The nanobody studied here covers a largely helical surface near the N-terminus of its target, a bacterial addiction module antidote protein. The patch combines nonpolar and aromatic side chains with several acidic ones and extends into neighbouring loops.

Target sequence: MNSGTSRPHDEAVVEMLKADPEFANEYLAVALEQADQPGGQQALLAALRHIAEAQGMSAVAERAGMPRESLYRALSPRGNPTLKTWLAVLNATGLHLSVVRPH

Starting nanobody: QVQLVETGGGLVQAGGSLRLSCVASGGTFRLYGVGWFRQAPGKERDFVAGIRWSNGKTYYQDSVKGRFTISRDNAKNTVYLQMNSLKPEDTAVYYCKALVRYLGGPPGLHAVWGRGTLVTVSS

The predicted pose of the binder on its target:
């Protein structure tokens, strides 16, 4: 993955996540709520990618027990990680899933 | 379509104060975060201050802590930046940026930037 390639949206979100790490919870929650909509899987991957970028992709990859290039590929716009891989990355960013009933 | 409009920029002497405003309007959306960034001539755009919309938690770049205060009016979708004890190195174009969720639009959070307002601090 080319970490030097920048998009205005990606840079803005990553900067906020660096300044306010707890925002990651709200950001990921929005993506999870919309995951089954058209484009929702791509938004979910992007959310986790931005959270990982804010913490440092190499550090996240090390904590997840995978090569940095594998992390980039798994979280790319065309990625389709296994559940095991996705959970490993999520846990490496310090996040855990919980279930709530919708209203 | 969501638009951000900054106001309050201008020329001020070192040691002075300015208050910037950023109003978000247009379309149907929810705000998740709003921040101020600045770009001095020949430099990259730098984070200044931000506020998480859900609970009002604020965060600041170290160089402005104690001098700048970010605040909001939740009902008006407006964010303020009170800038005190201004220094010549604070001279920059100040941009407001919001992270929004479009209601009935594409999934995810989306960044929207304002056009910027110029702040000049003379020595």
């Amino acid at each position: 993955m080319n970490s030097g390639t920048s998009r205005p949206h990606d840079e803005a979100v990553v900067e906020m996540l660096k300044a306010d790490p707890e925002f990651a919870n709200e950001y990921l929650a929005v993506a999870l709520e919309q995951a089954d909509q058209p484009g929702g899987q791509q938004a979910l991957l992007a959310a986790l990618r931005h959270i990982a970028e804010a913490q440092g992709m190499s550090a996240v990859a090390e904590r997840a027990g995978m090569p940095r290039e594998s992390l980039y590929r798994a979280l790319s716009p065309r990625g389709n990680p296994t559940l095991k891989t996705w959970l490993a990355v999520l846990n490496a960013t310090g996040l855990h899933l919980s279930v709530v009933r919708p209203h | 379509q969501v638009q951000l409009v900054e106001t309050g920029g201008g020329l001020v002497q070192a040691g002075g104060s300015l208050r910037l405003s950023c109003v978000a309007s247009g379309g149907t959306f929810r705000l998740y975060g709003v921040g101020w960034f600045r770009q001095a001539p020949g430099k990259e755009r730098d984070f200044v201050a931000g506020i998480r919309w859900s609970n009002g938690k604020t965060y600041y770049q170290d160089s402005v802590k104690g001098r700048f205060t970010i605040s909001r009016d939740n009902a008006k979708n407006t964010v303020y930046l009170q800038m005190n004890s201004l220094k010549p190195e604070d001279t920059a174009v100040y941009y407001c940026k919001a992270l929004v969720r479009y209601l009935g639009g594409p999934p995810g959070l989306h960044a929207v930037w304002g056009r910027g307002t110029l702040v000049t601090v003379s020595s």

Every structure and every effect on binding described here is a computed prediction, not a measurement. Residues are numbered sequentially along each chain, without an antibody numbering scheme. Edits are always in the binder, and each variant is compared with the parent sequence, meaning the best design so far.

Binder Y32, in CDR1, rests against target F23 and V30, while L99, in CDR3, touches target V13, M16 and F23. Which way does predicted binding move with Y32→D/L99→I? Sharply downward. The variant cannot be placed on the target with confidence. Aspartate brings negative charge toward an acidic surface, and isoleucine branches closer to the backbone than leucine, so either edit could be responsible.

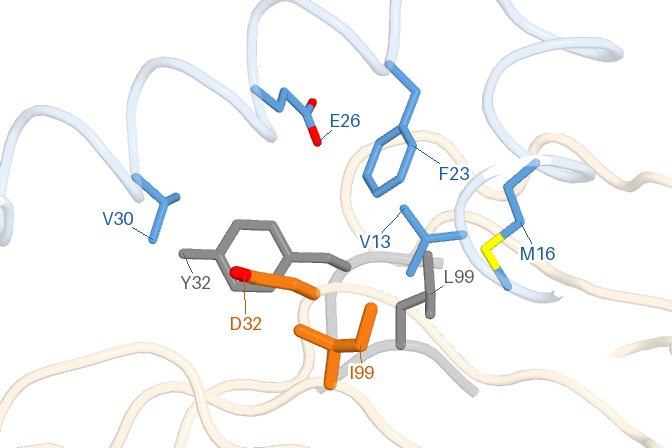
Y32→D/L99→I beside target V13, M16, F23, E26 and V30, with old side chains in gray, new ones in orange and target residues in blue. The close-ups each come from a single predicted structure, whose polar contacts are dashed; only those that persist from model to model count as bonds in the text.

G33, in CDR1, only grazes target M16. Gain, loss or no change from G33→L? A predicted gain, and this variant becomes the parent sequence. L33 lies against target M16 and F23, and binder framework residue F37 now reaches M16 too. Leucine probably fills space that glycine leaves empty, burying more of these two hydrophobic side chains.

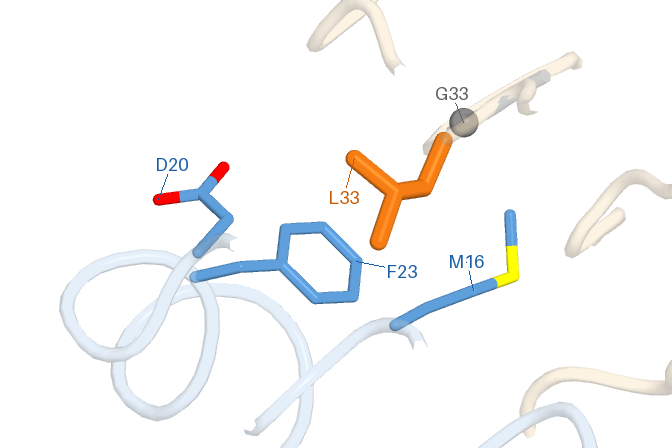
G33→L beside target M16, D20 and F23.

L33 now sits on target M16 and F23, and G108, in CDR3, makes a backbone hydrogen bond to target Q34. True or false: with L33→I/G108→L, is the binder predicted to bind less well than the parent sequence? True, and by a wide margin. No reliable binding arrangement emerges. Isoleucine may fit poorly, or leucine may disturb a loop shape that depends on glycine; the pair cannot distinguish these possibilities.

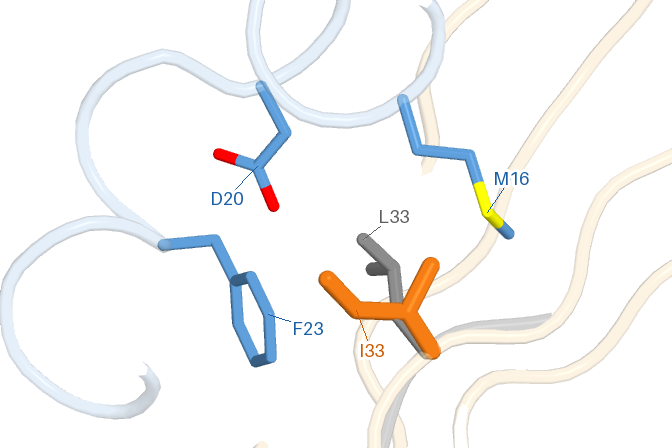
L33→I beside target M16, D20 and F23, with the variant laid onto the earlier design's pose.

Y32 still contacts target F23 and V30. How would you describe the predicted impact of Y32→R on binding? Positive, and the edit is carried forward. R32 trades those contacts for a salt bridge with target E26. Binder R52 gives up its own bridge to E26 and some packing, while binder A111 and W113 gain contacts with target A12 and H9, respectively. A long, positive side chain seems to suit this acidic spot better than an aromatic ring.

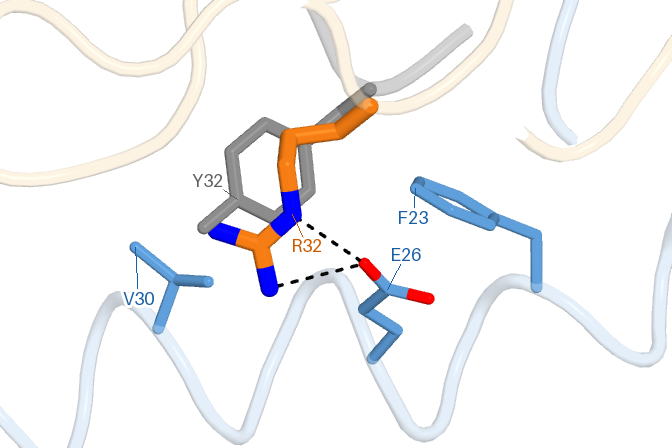
Y32→R beside target F23, E26 and V30.

In CDR3, R101 touches target V30 and forms a salt bridge with E33, while H110 just brushes target H9. In which direction does R101→K/H110→D shift predicted binding? Steeply downward. K101 hydrogen-bonds to target Q34 but loses both of the arginine's contacts. D110 gains a hydrogen bond and packing with H9, while binder W113 loses H9 and P107 loses target A43. The missing salt bridge is a plausible cause, although the new aspartate could also be costly.

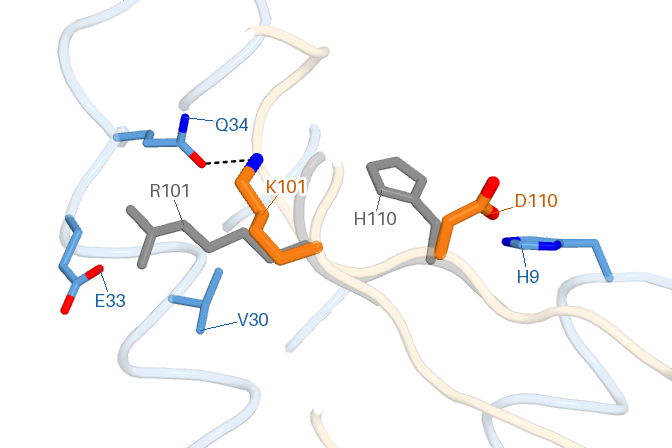
R101→K/H110→D beside target H9, V30, E33 and Q34.

In CDR2, K57 forms a salt bridge with target E22, and Y59 lies against target A19 and D20, hydrogen-bonding to the latter. Does K57→H/Y59→K bring a gain, a loss or no change? A gain is predicted, and both edits join the parent sequence. H57 has no lasting contact, and K59 simply rests against D20. The thinner set of contacts does not explain the improvement. Positive charge may be better placed near D20, but neither edit is tested alone.

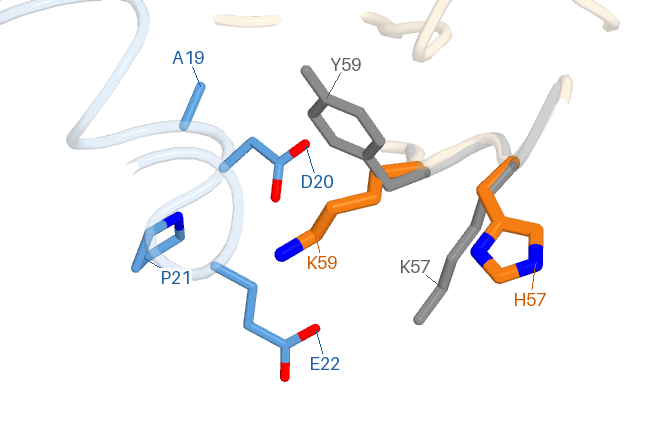
K57→H/Y59→K beside target A19, D20, P21 and E22.

K59 touches target D20, and H110 remains at the fringe of target H9. Is it true that K59→Y/H110→N weakens predicted binding? Yes, greatly. Y59 regains contact with target A19 alongside D20, and N110 holds no steady contact. Elsewhere, binder F37 and K97 shift from target E15 toward A12, breaking a salt bridge that K97 makes with E15 in the parent sequence. That rearrangement may matter, though it cannot be assigned to either edit.

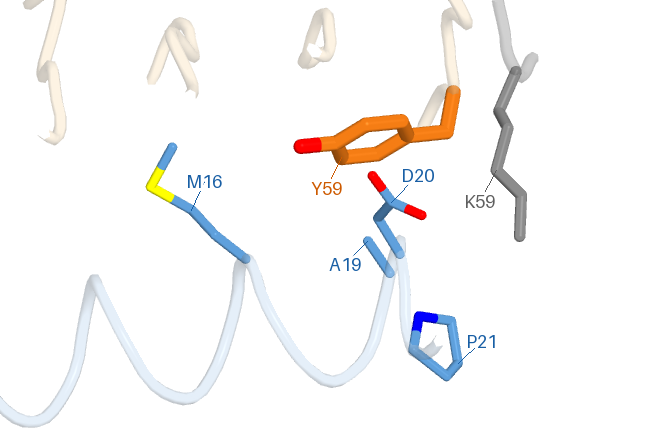
K59→Y beside target M16, A19, D20 and P21.

L33 covers target M16 and F23. What impact would you expect from L33→A? A negative one, according to the prediction. A33 keeps F23 but no longer reaches M16, and binder K97 loses M16 as well. Together with the earlier glycine, this suggests that position 33 needs enough bulk to span both hydrophobic residues.

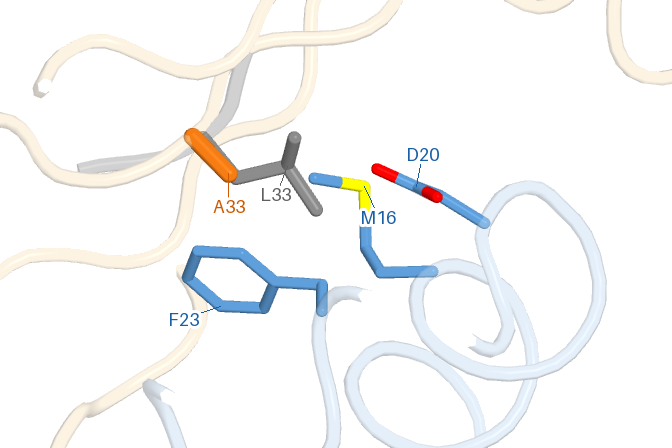
L33→A beside target M16, D20 and F23.

V34, in CDR1, scarcely meets target M16, and P106, in CDR3, leans on target M1. Which way does V34→P/P106→R take predicted binding? Downward. P34 stays marginal to M16, R106 finds no stable partner, and binder P107 loses target A43. Proline removes a backbone hydrogen-bond donor and may strain the nanobody at position 34, but the edit at 106 could contribute too.

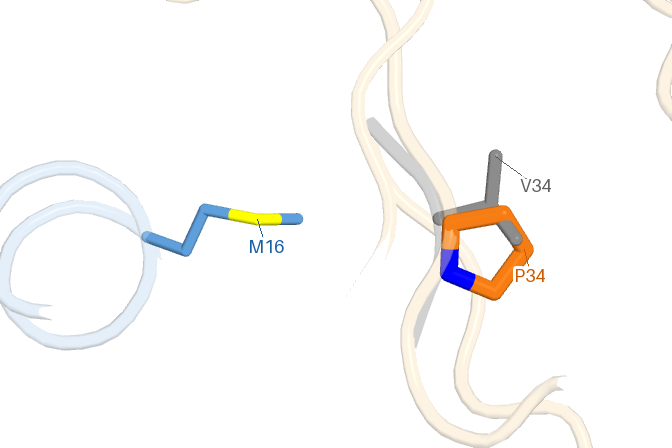
V34→P beside target M16.

R32 lies along target E26 and pairs with its charge, while nearby binder G35 makes minimal contact with target M16. Gain, loss or no change from R32→H/G35→F? A large predicted loss. H32 touches target V30 instead of E26, and F35 reaches M16 and F23. The binder shifts position, and its K97, L99 and P107 lose contacts with target E15, V13 and A43, respectively. The phenyl ring may crowd an occupied patch, and the mostly neutral histidine does not replace the salt bridge.

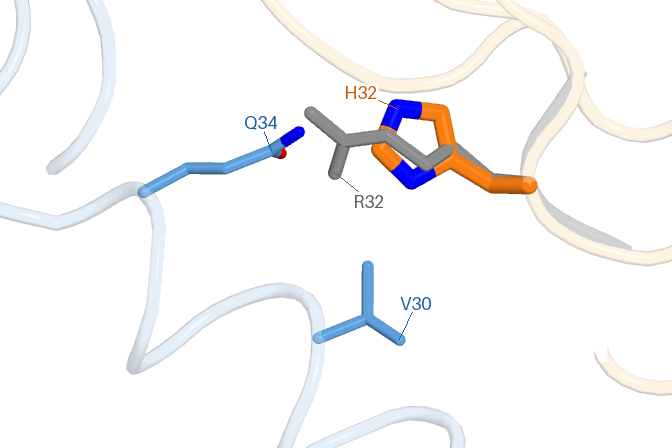
R32→H beside target V30 and Q34, with the earlier binder laid onto the variant's pose.

S54, in CDR2, skims target E26, and Y102, in CDR3, has no persistent target contact. True or false: does S54→R/Y102→E lower predicted binding? False; it stays about the same, so the parent sequence is kept. R54 forms a salt bridge with E26, while E102 remains unengaged. Binder R32 already pairs with E26, so a second arginine may add little, or the new glutamate may offset it.

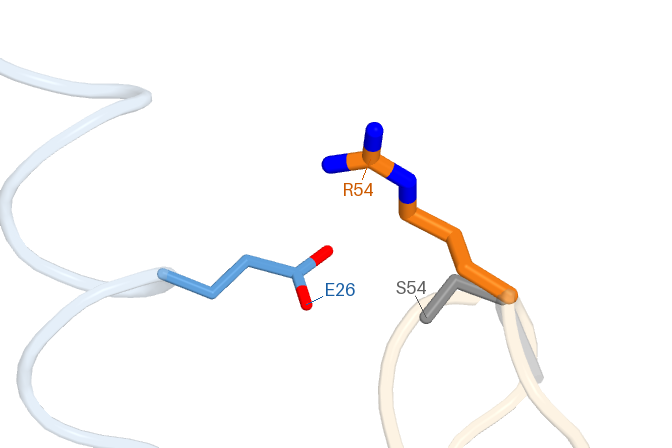
S54→R beside target E26.

P106 contacts target M1. How would you rate the effect of P106→L on binding? Negligible, in the prediction. L106 makes no consistent contact, so the touch on M1 appears dispensable, as might be expected at a potentially mobile chain end.

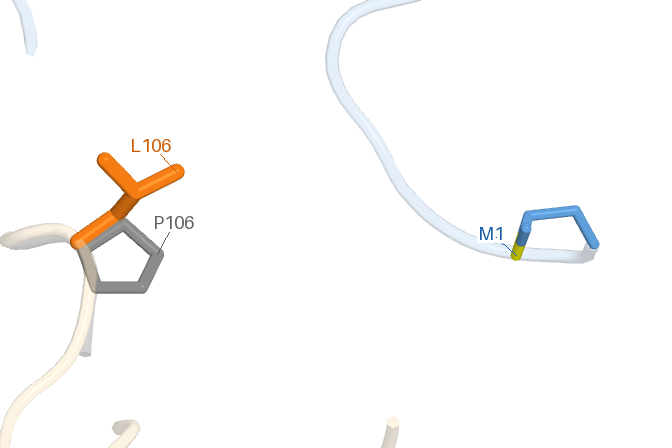
P106→L beside target M1.

Y102 has no regular partner on the target. In which direction, if any, does Y102→D move predicted binding? In neither, to any clear degree. D102 is likewise unengaged, although binder R101 loses its contact with target V30 and P107 loses A43. Position 102 seems tolerant, and those two contacts appear not to be decisive.

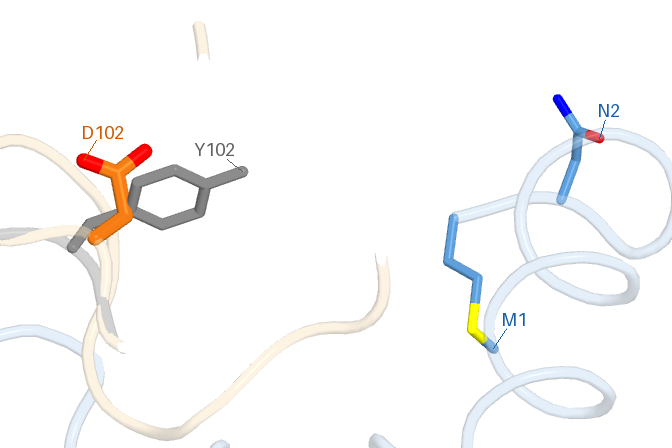
Y102→D beside target M1 and N2.

L33 rests on target M16 and F23, while R52, in CDR2, touches F23 and forms salt bridges with target D20 and E22. Is L33→W/R52→K a gain, a loss or no change? Essentially no predicted change, and the parent sequence stays. W33 keeps M16 and F23, adds target A19 and D20, and hydrogen-bonds to D20. K52 retains F23 but neither salt bridge. The larger ring may compensate for the lost charge pairs, though the separate effects are unknown.

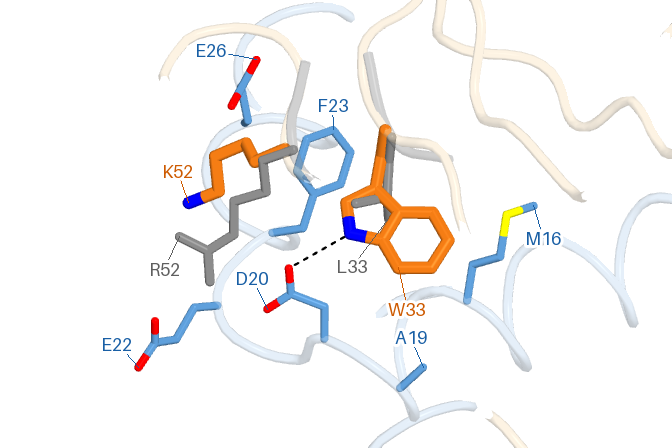
L33→W/R52→K beside target M16, A19, D20, E22, F23 and E26.

G108 hydrogen-bonds through its backbone to target Q34. Is it true that G108→S leaves the binder with weaker predicted binding? It is. The hydrogen bond disappears, S108 only brushes target V30, and neighbouring binder P107 loses target G39, G40 and A43. Glycine probably permits a backbone shape or close approach that even serine disrupts, which would also fit the earlier variant carrying leucine here.

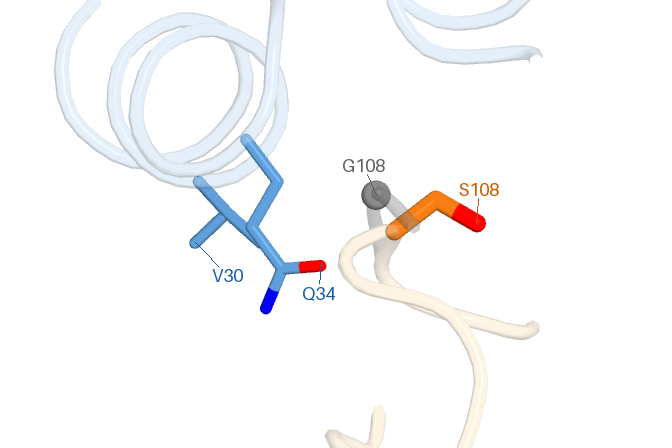
G108→S beside target V30 and Q34.

S54 is only lightly in touch with target E26. How would you describe the impact of S54→G? Most likely negligible, as predicted binding holds about level. G54 has no steady contact. Since the variant with arginine here also changes little, this position appears peripheral.

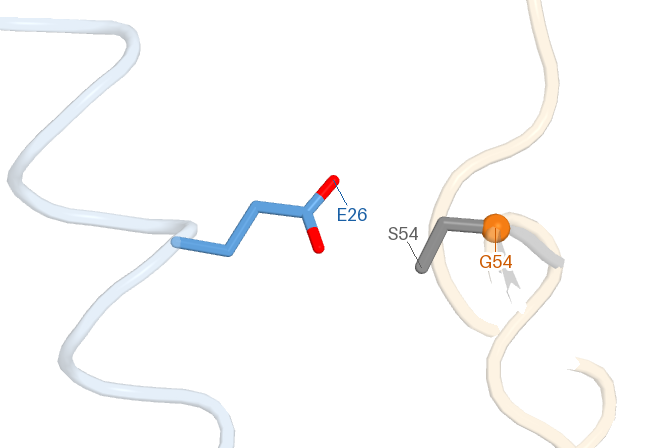
S54→G beside target E26.

V34 hardly contacts target M16, while R52 bridges to target D20 and E22 and touches F23. Which way does predicted binding go with V34→D/R52→L? Far downward. D34 remains marginal, and L52 lies against target E22, F23 and E26 without any salt bridge. Binder R32 gains target V30 and a bridge to E33, and H57 hydrogen-bonds to D20, but K97 loses target E15 and L99 loses V13. Leucine among acids is a poor chemical match, and aspartate at a position that usually faces the nanobody's core may also be disruptive.

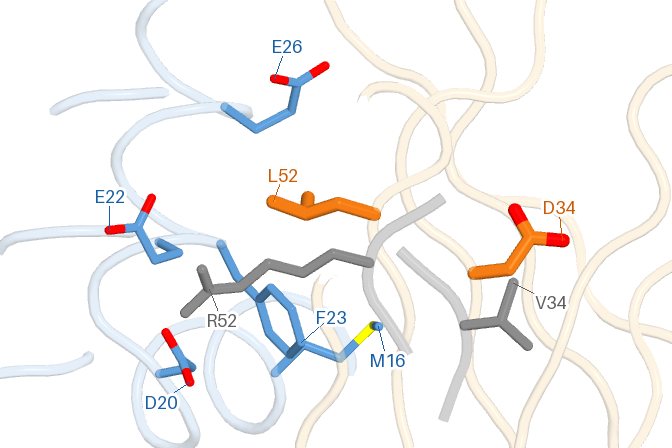
V34→D/R52→L beside target M16, D20, E22, F23 and E26.

The best design overall carries Y32→R/G33→L/K57→H/Y59→K. It is predicted to bind far better than the starting nanobody, with a confidently modelled interface.

Final nanobody: QVQLVETGGGLVQAGGSLRLSCVASGGTFRLRLVGWFRQAPGKERDFVAGIRWSNGHTKYQDSVKGRFTISRDNAKNTVYLQMNSLKPEDTAVYYCKALVRYLGGPPGLHAVWGRGTLVTVSS

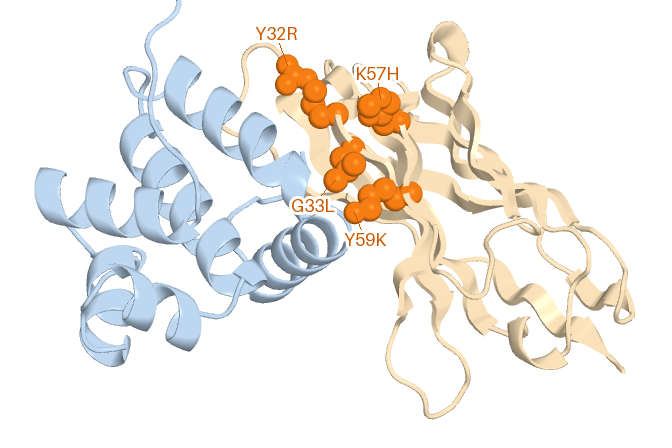
The whole final complex, with the target in pale blue, the binder in pale orange and side chains that differ from the start as orange spheres.

For this target, the predictions favor a hydrophobic centre bordered by positive charge. Binder L33 and L99 cover target M16 and F23, and L109 extends that cover across F23, Y27 and V30. Position 33 does best with a sizeable nonpolar side chain: leucine beats glycine and alanine, and tryptophan is tolerated alongside lysine at 52. Binder F37, F47, A111 and W113 add contacts along the target's first helix, though none is tested by editing.

Around the centre, binder R32 pairs with target E26, R52 with D20 and E22, R101 with E33, and R45 and K97 with E15, while K59 sits by D20. Only the benefit of R32 is shown by a single edit. The predictions also favor glycine at 108, which keeps the backbone bond to target Q34 and holds binder P107 against the target, whereas positions 54, 102 and 106 leave more freedom.

The clearest things to avoid are shrinking position 33 and adding a side chain at 108. Paired edits also caution against aspartate at 32, proline or aspartate at 34, a bulky ring at 35, leucine at 52, lysine at 101, and aspartate or asparagine at 110, without establishing which edit in each pair causes the predicted loss.